# Reshaping a nanobody against a VapC toxin

A binder at this site faces a mixed surface: helices rich in leucine and alanine, bordered by acidic side chains. It must cover greasy groups while finding partners for any polar atoms it buries. The target was a VapC family toxin from a type II toxin-antitoxin system of Pseudomonadota. All structures and binding effects here were computed, and however reasonable they look, none was measured.

Target: MIGLDTNVLVRLLTADDENQLEAATRMMTPFEGIAHSFYINDMVLVELVWVLRRLYGFAREDCLLAIQALLNSDAYAFEDRARLAVILNLCKEQEHDFADAMIVFKNTAASCEYTATFDKAMSGLLYVKVI

Starting nanobody: QVQLQESGGGLVQAGDSLRLSCTTSGSLAAFFGLGWFRQAPGEEREFGASIRNNGKTDYADSVKGRFTISRDNAKNTVYLQMNSLKAEDTAVYYCAAPLLQWGLRGNDYDYWGQGTQVTVSS

The predicted pose of the binder on its target:
């Protein structure tokens, strides 16, 4: 199993650097059809959304489409696939920020009583306290 | 929403040429690669050809040298030029779009068209 950095995923989604895209596909092609070959951690997912939004002008919905494509493929493994699926559905149904939802869900999984925040927009997530 | 629409299917004679089109619309249409697949009656869907958004192409051995995939980015349209058609090319042809541009020979595509019938008579 091979861990993927954010910039590899960016090349695969945008194809904006021909040499790096070729290098990534050459590394990945031998694993075609082999389940759970590429590991994507939660830090990479959060950074990916930020890079796509800020540097590539992706709309929020387009970033969610990108995460959904990763989740729908059995080529990738995640820290917690079930949690990611819940977060993604929540972000699609409500206008929560992906990173905010990731923060709150991971804090809850660590048995935090609540997530403290200054951001009133986060109060719609469970176990959040605006201070 | 992403939408794919095929056109250009029909009935032709062996040895003839036919050009299929696939138009993408919706968000990120300019970033998609595209693949053409085909399915004969009673058979599994098989890879035909693919093109990345940067223009790089790939072909199945069964169509290499006869089929040419190309794209017009201004129209968000991908073409499949099929030359020297044979009876065994008879199938429903599907276009499909992946968000991640690797493994394009497999069936791991995010969006699929409805299909267009190509029939090659002898």
């Amino acid at each position: 199993m091979i861990g993927l950095d954010t910039n590899v995923l960016v090349r695969l989604l945008t194809a904006d650097d021909e040499n790096q895209l070729e290098a990534a596909t050459r590394m990945m092609t031998p694993f075609e059809g082999i389940a759970h070959s590429f590991y994507i951690n939660d830090m990479v997912l959060v950074e990916l959304v930020w890079v796509l939004r800020r540097l590539y002008g992706f709309a929020r919905e387009d970033c969610l489409l990108a995460i959904q494509a990763l989740l729908n493929s059995d080529a990738y493994a995640f820290e917690d696939r079930a949690r990611l699926a819940v977060i993604l559905n929540l972000c699609k149904e409500q206008e929560h920020d992906f990173a905010d939802a990731m923060i709150v869900f991971k804090n809850t999984a660590a048995s935090c009583e609540y997530t403290a925040t200054f951001d009133k927009a986060m109060s719609g997530l469970l176990y959040v306290k605006v201070i | 929403q992403v939408q794919l629409q095929e056109s250009g299917g029909g009935l032709v004679q062996a040895g003839d040429s036919l050009r299929l089109s696939c138009t993408t619309s919706g968000s990120l249409a300019a970033f998609f690669g595209l693949g053409w697949f085909r399915q004969a009656p009673g058979e599994e869907r098989e890879f035909g050809a693919s093109i990345r958004n940067n223009g790089k192409t790939d072909y199945a051995d069964s169509v290499k040298g006869r089929f040419t995939i190309s794209r017009d980015n201004a129209k968000n349209t991908v073409y499949l030029q099929m030359n020297s058609l044979k009876a065994e090319d008879t199938a429903v042809y599907y276009c499909a779009a992946p968000l991640l541009q690797w493994g394009l020979r497999g069936n791991d595509y995010d969006y699929w068209g409805q299909g267009t019938q190509v029939t090659v008579s002898s």

Numbering runs sequentially along each chain rather than by an antibody scheme.

## 1. L28N, Q101G and W102F

The nanobody's Leu28 rested against target Phe58 and Asp62, and its Gln101 shared a backbone hydrogen bond with target Leu12. Trp102 lay among the target's Leu12, Met28, Glu32, Phe38 and Ala75, hydrogen bonding to its Tyr76.

This mutant was predicted to be harmful and could not be placed reliably. Glycine may have loosened the CDR3 loop, but no change was tested separately.

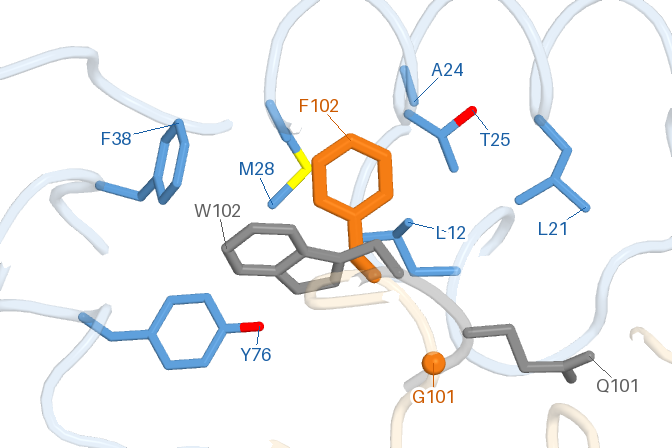
W102F and Q101G, overlaid on the earlier pose near target Leu12, Met28 and Tyr76, with old side chains gray, new ones orange and target residues blue. Dashes in these pictures mark polar contacts in a single prediction; the discussion ignores those that don't recur across predictions.

## 2. L28N, F31I and P98K

The nanobody's Leu28 and Phe31 both touched target Phe58, with Leu28 also reaching Asp62. Pro98 had no lasting partner.

The trio was predicted to be very helpful and became the best design so far. Ile31 covered target Phe58 and Asp62, Asn28 grazed Asp62, and Lys98 made no steady contact. Elsewhere, nanobody Val2 met target Leu65, Arg52 formed a salt bridge with target Glu18, and Asn53 bonded to the target's Leu13 backbone, while Lys56 and Trp102 lost some packing. Smaller CDR1 side chains may have let the nanobody settle differently.

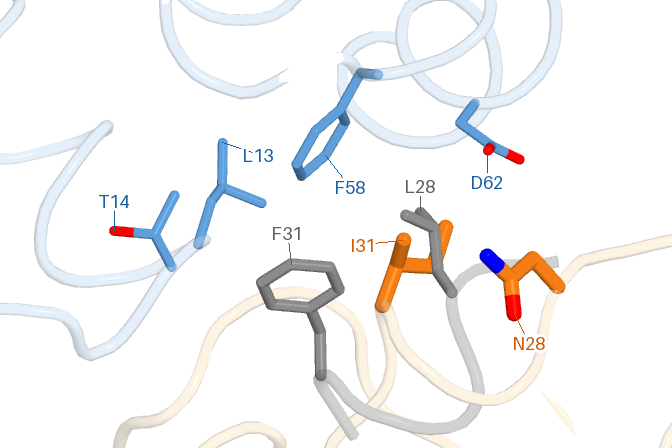
F31I and L28N beside target Phe58 and Asp62.

## 3. L100K, Q101G and D110N

Nanobody Leu100 nestled among target Leu12, Leu13, Leu70 and Tyr76. Gln101 kept its backbone bond and lay against target Leu12 and Ala15, while Asp110 brushed target Ala69.

These changes were predicted to be severely harmful, leaving no dependable pose. Burying lysine's charge among leucines was a likely cost, perhaps compounded by glycine's flexibility.

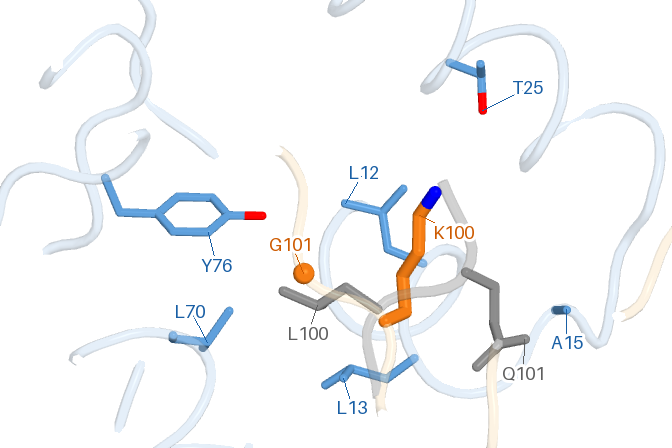
L100K and Q101G near target Leu12, Leu13, Leu70 and Tyr76.

## 4. G106A

Gly106, in the nanobody's CDR3, had no regular contact with the target.

Adding a methyl group was predicted to be harmful. Ala106 found no partner either, but nanobody Asp108 now sat near the like-charged target Glu32, and Trp102 lost target Phe38 and Tyr76. The loop may have needed a conformation that glycine adopts more easily.

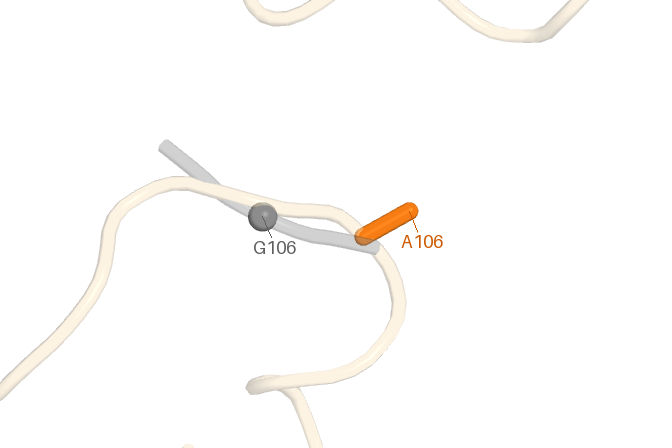
G106A, with the old binder overlaid on the new pose and no target residue close enough to draw.

## 5. R52P, L99V and D110S

Nanobody Arg52 formed salt bridges with target Glu18 and Glu22 and leaned on Leu21. Leu99 covered target Leu65 and Ala69, the latter also grazed by nanobody Asp110.

The mutant was predicted to be highly harmful. Pro52 and Ser110 made no steady contacts, and Val99 touched target Leu13, Ala66 and Ala69. Nanobody Lys56 also lost its bridge to Glu18, and Asn54 its bond to the target's Ala15 backbone. Undoing CDR2's polar network probably contributed.

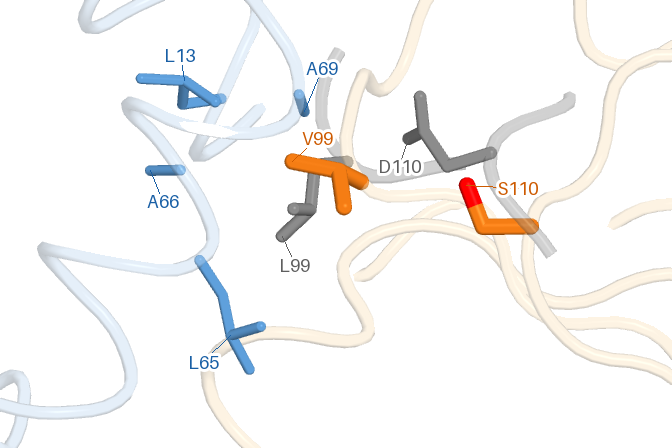
L99V and D110S near target Leu13, Leu65, Ala66 and Ala69.

## 6. N107R

The nanobody's Asn107 had no consistent target partner.

Arginine was predicted to be harmless, with essentially no effect, and was not kept. It too stayed clear of the target, which probably explains the indifference.

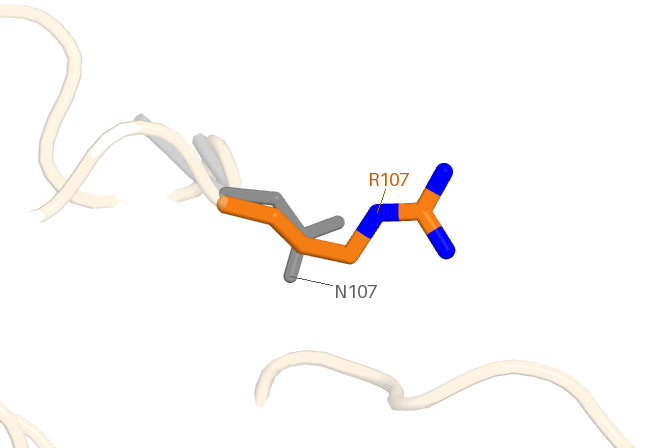
N107R, with no target residue near enough to show.

## 7. N53S, Q101M and D110P

Nanobody Asn53 bonded to the backbone of target Leu13, Gln101 held target Leu12 and Ala15, and Asp110 skimmed target Ala69.

Together, the changes were predicted to be harmful. Ser53 bonded to the target's Thr14 backbone instead, Met101 preserved glutamine's contacts, and Pro110 had none. Nanobody Trp102 slipped from target Phe38 and Tyr76, hinting that proline had reshaped CDR3, though the cause remained uncertain.

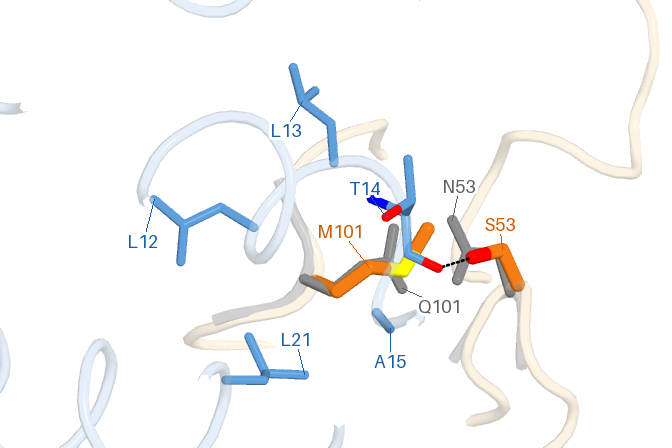
Q101M and N53S beside target Leu12 through Ala15.

## 8. F32L, W102F and N107R

Neither Phe32 nor Asn107 of the nanobody steadily touched the target. Trp102 packed against target Leu12, Met28 and Phe38 and bonded to Tyr76.

This combination was predicted to be helpful and became the best design so far. Phe102 retained only target Leu12 and Met28, while Leu32 and Arg107 remained without partners. N107R alone had done little, so a smaller ring at 102 or internal repacking around 32 seemed likelier causes. The contacts did not explain the gain.

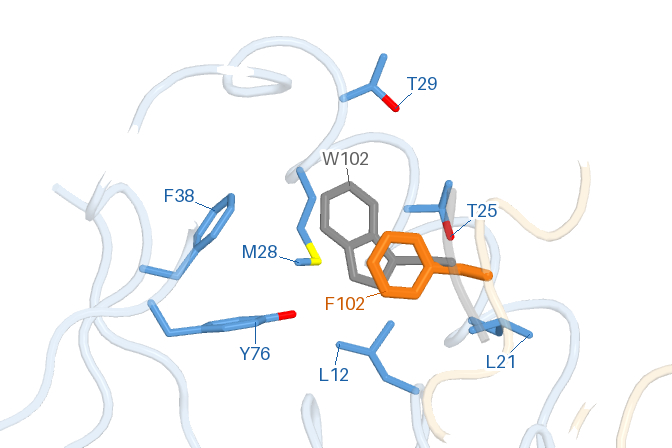
W102F near target Leu12, Met28, Phe38 and Tyr76.

## 9. L100Q

Nanobody Leu100 occupied the hollow lined by target Leu12, Leu13, Leu70 and Tyr76.

Glutamine was predicted to be strongly harmful, and no convincing complex emerged. Its amide would give up hydrogen bonds to water on entering this greasy hollow, a cost consistent with the earlier lysine mutant.

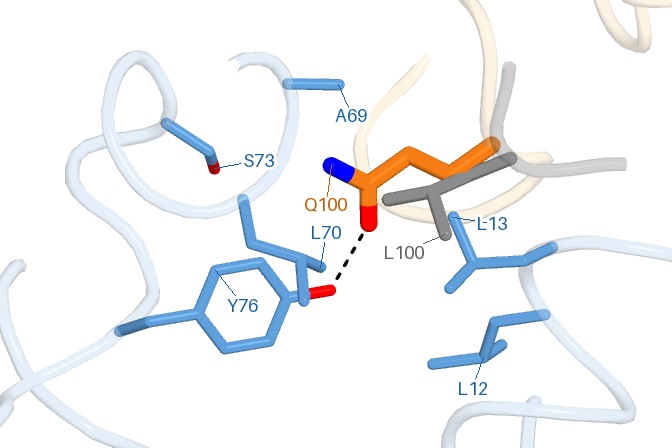
L100Q among target Leu12, Leu13, Leu70 and Tyr76.

## 10. I31Y, F102A and Y111W

Nanobody Ile31 lay on target Phe58 and Asp62, Phe102 on target Leu12 and Met28, and Tyr111 just reached target Leu65.

The set was predicted to be very harmful. Tyr31 added a bond to the target's Gly57 backbone and Trp111 packed against Leu65, but Ala102 only skimmed target Leu12, Leu21 and Thr25, and nanobody Leu99 lost target Ala69. Lost hydrophobic packing may have outweighed the additions.

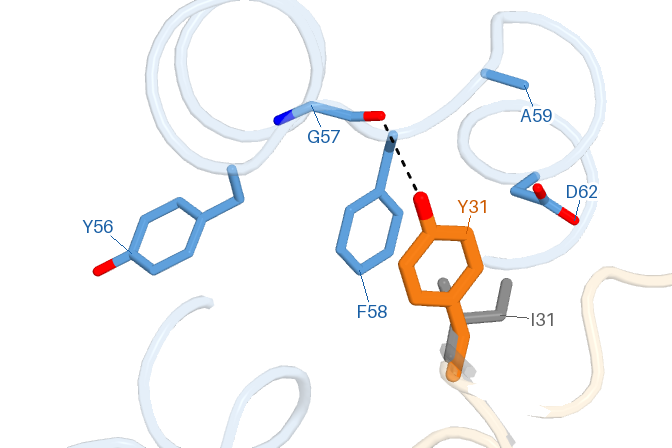
I31Y near target Gly57, Phe58 and Asp62.

## 11. N28Y

The backbone of nanobody Asn28 hydrogen bonded to target Asp62.

Tyrosine was predicted to be severely harmful. It lay against target Glu61 and Leu65, and the backbone bond disappeared. Accommodating the ring probably displaced CDR1.

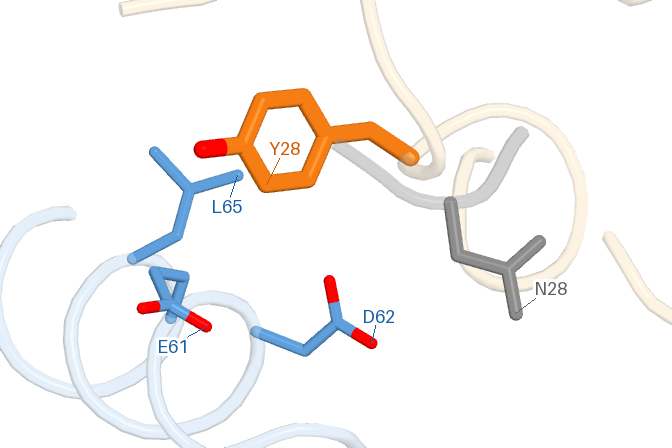
N28Y beside target Glu61, Asp62 and Leu65.

## 12. S27R, I31K and D110Y

Nanobody Ser27 lightly touched target Asp62 and Leu65, Ile31 covered target Phe58 and Asp62, and Asp110 brushed target Ala69.

Predicted to be highly harmful, this mutant had no trustworthy pose. Despite the nearby target acids, long positive side chains may have crowded CDR1 and spoiled its packing against Phe58.

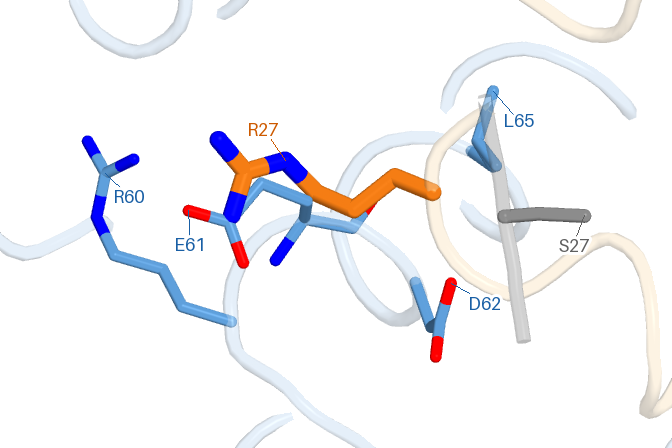
S27R, overlaid on the earlier pose near target Glu61, Asp62 and Leu65.

## 13. F102I

The nanobody's Phe102 rested on target Leu12 and Met28.

Isoleucine was predicted to be helpful, making this the best design so far. It kept both contacts and added target Leu21, while nanobody Asn54 gained a hydrogen bond to target Glu18. A compact, branched side chain apparently fitted this patch better than a flat ring.

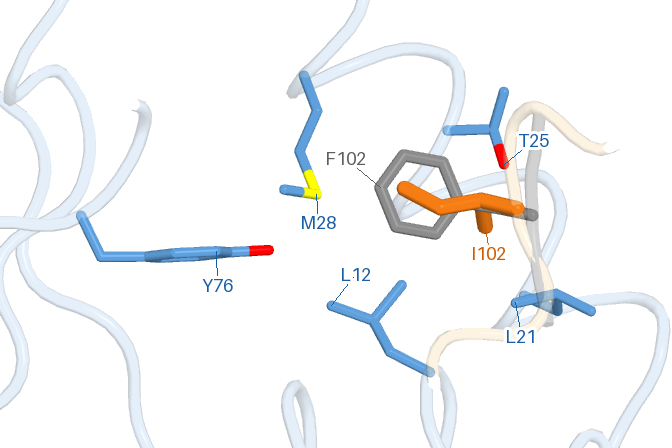
F102I among target Leu12, Leu21 and Met28.

## 14. S27Y, N54Q and Y111R

Nanobody Ser27 grazed target Asp62 and Leu65, and Tyr111 also brushed Leu65. Asn54 lay against target Ala15, bonding to its backbone and to Glu18.

These changes were predicted to be very harmful, and the binding position became uncertain. Bulk at 27 or an overlong amide at 54 could have been responsible.

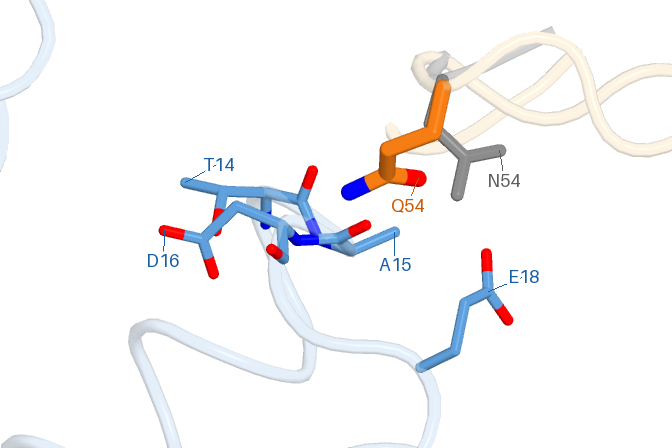
N54Q, overlaid on the earlier pose near target Ala15 and Glu18.

## 15. I31L, R52K and L99Q

Nanobody Ile31 touched target Phe58 and Asp62, Arg52 engaged target Glu18 and Leu21, and Leu99 covered target Leu65 and Ala69.

The mutant was predicted to be strongly harmful and yielded no reliable placement. Polar glutamine on a greasy helix face was a plausible cause, though the two conservative changes might also have mattered.

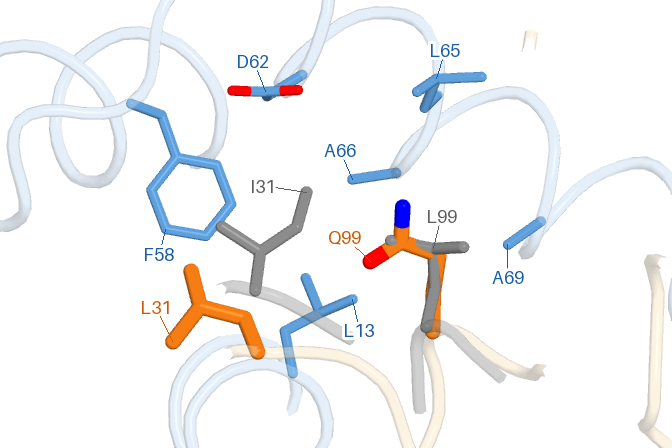
L99Q and I31L near target Phe58, Asp62, Leu65 and Ala69.

## 16. S27F

Nanobody Ser27 made only glancing contact with target Asp62 and Leu65.

Phenylalanine alone was predicted to be highly harmful. It packed against target Leu65 but no longer touched Asp62. As with the arginine and tyrosine mutants, this spot may have suited a small side chain better.

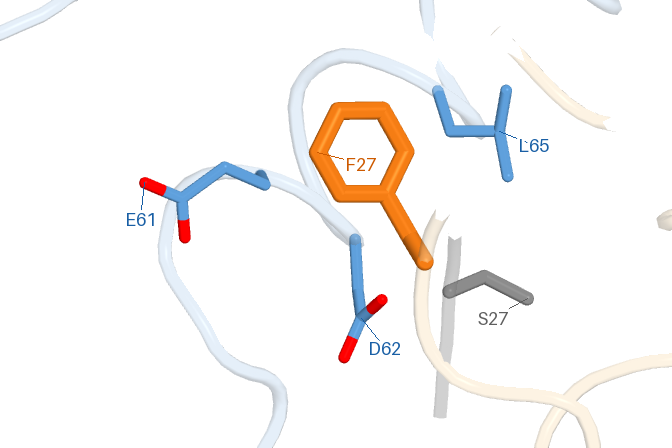
S27F beside target Glu61, Asp62 and Leu65.

## 17. S27T, I31V and N54G

Nanobody Ser27 skimmed target Asp62 and Leu65, Ile31 lay on target Phe58 and Asp62, and Asn54 bonded to target Ala15 and Glu18.

This trio was predicted to be severely harmful. Thr27 bonded to target Asp62 and packed against Leu65, and Val31 kept isoleucine's partners. Gly54, however, lost its contacts, and nanobody Leu99 left Leu65. Either loss could have contributed.

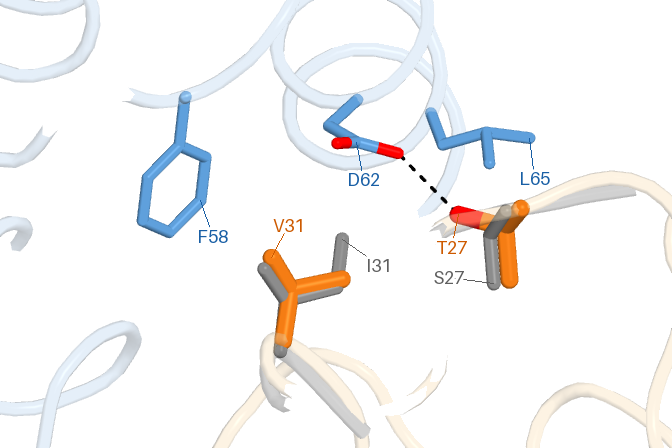
I31V and S27T near target Phe58, Asp62 and Leu65.

## What this target wants

Mutant 13 was the best overall, carrying L28N, F31I, F32L, P98K, W102I and N107R. It had a confidently modelled interface and was predicted to bind far better than the start.

Final nanobody: QVQLQESGGGLVQAGDSLRLSCTTSGSNAAILGLGWFRQAPGEEREFGASIRNNGKTDYADSVKGRFTISRDNAKNTVYLQMNSLKAEDTAVYYCAAKLLQIGLRGRDYDYWGQGTQVTVSS

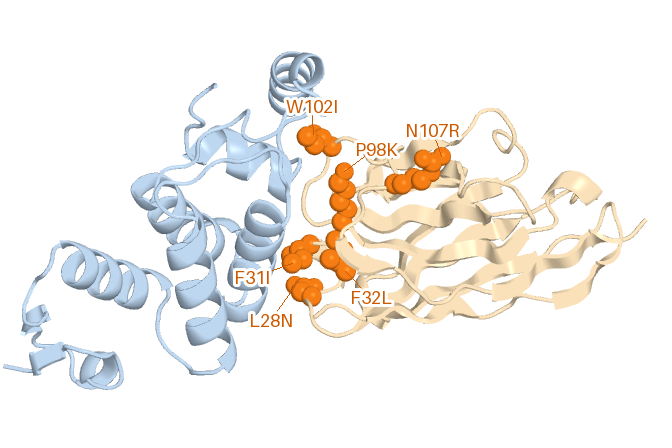
The final complex, with the target pale blue, the nanobody pale orange and the changed side chains as orange spheres.

The predictions favored an aliphatic core in the nanobody's CDR3: Leu99 on target Leu65 and Ala69, Leu100 among target Leu12, Leu13, Leu70 and Tyr76, and Ile102 against target Leu12, Leu21 and Met28. Between them, nanobody Gln101 supplied a backbone bond to Leu12.

Around that core, they favored a polar CDR2, with Arg52, Asn54 and Lys56 engaging target Glu18, and Asn53 and Asn54 bonding to the target backbone. In CDR1, they favored modest side chains: Ser27, Asn28 near target Asp62, and Ile31 on target Phe58. Much of this evidence came from grouped changes.

The clearest things to avoid were a polar side chain at nanobody position 100, aromatic rings at 27 or 28, and replacing Gly106 with alanine.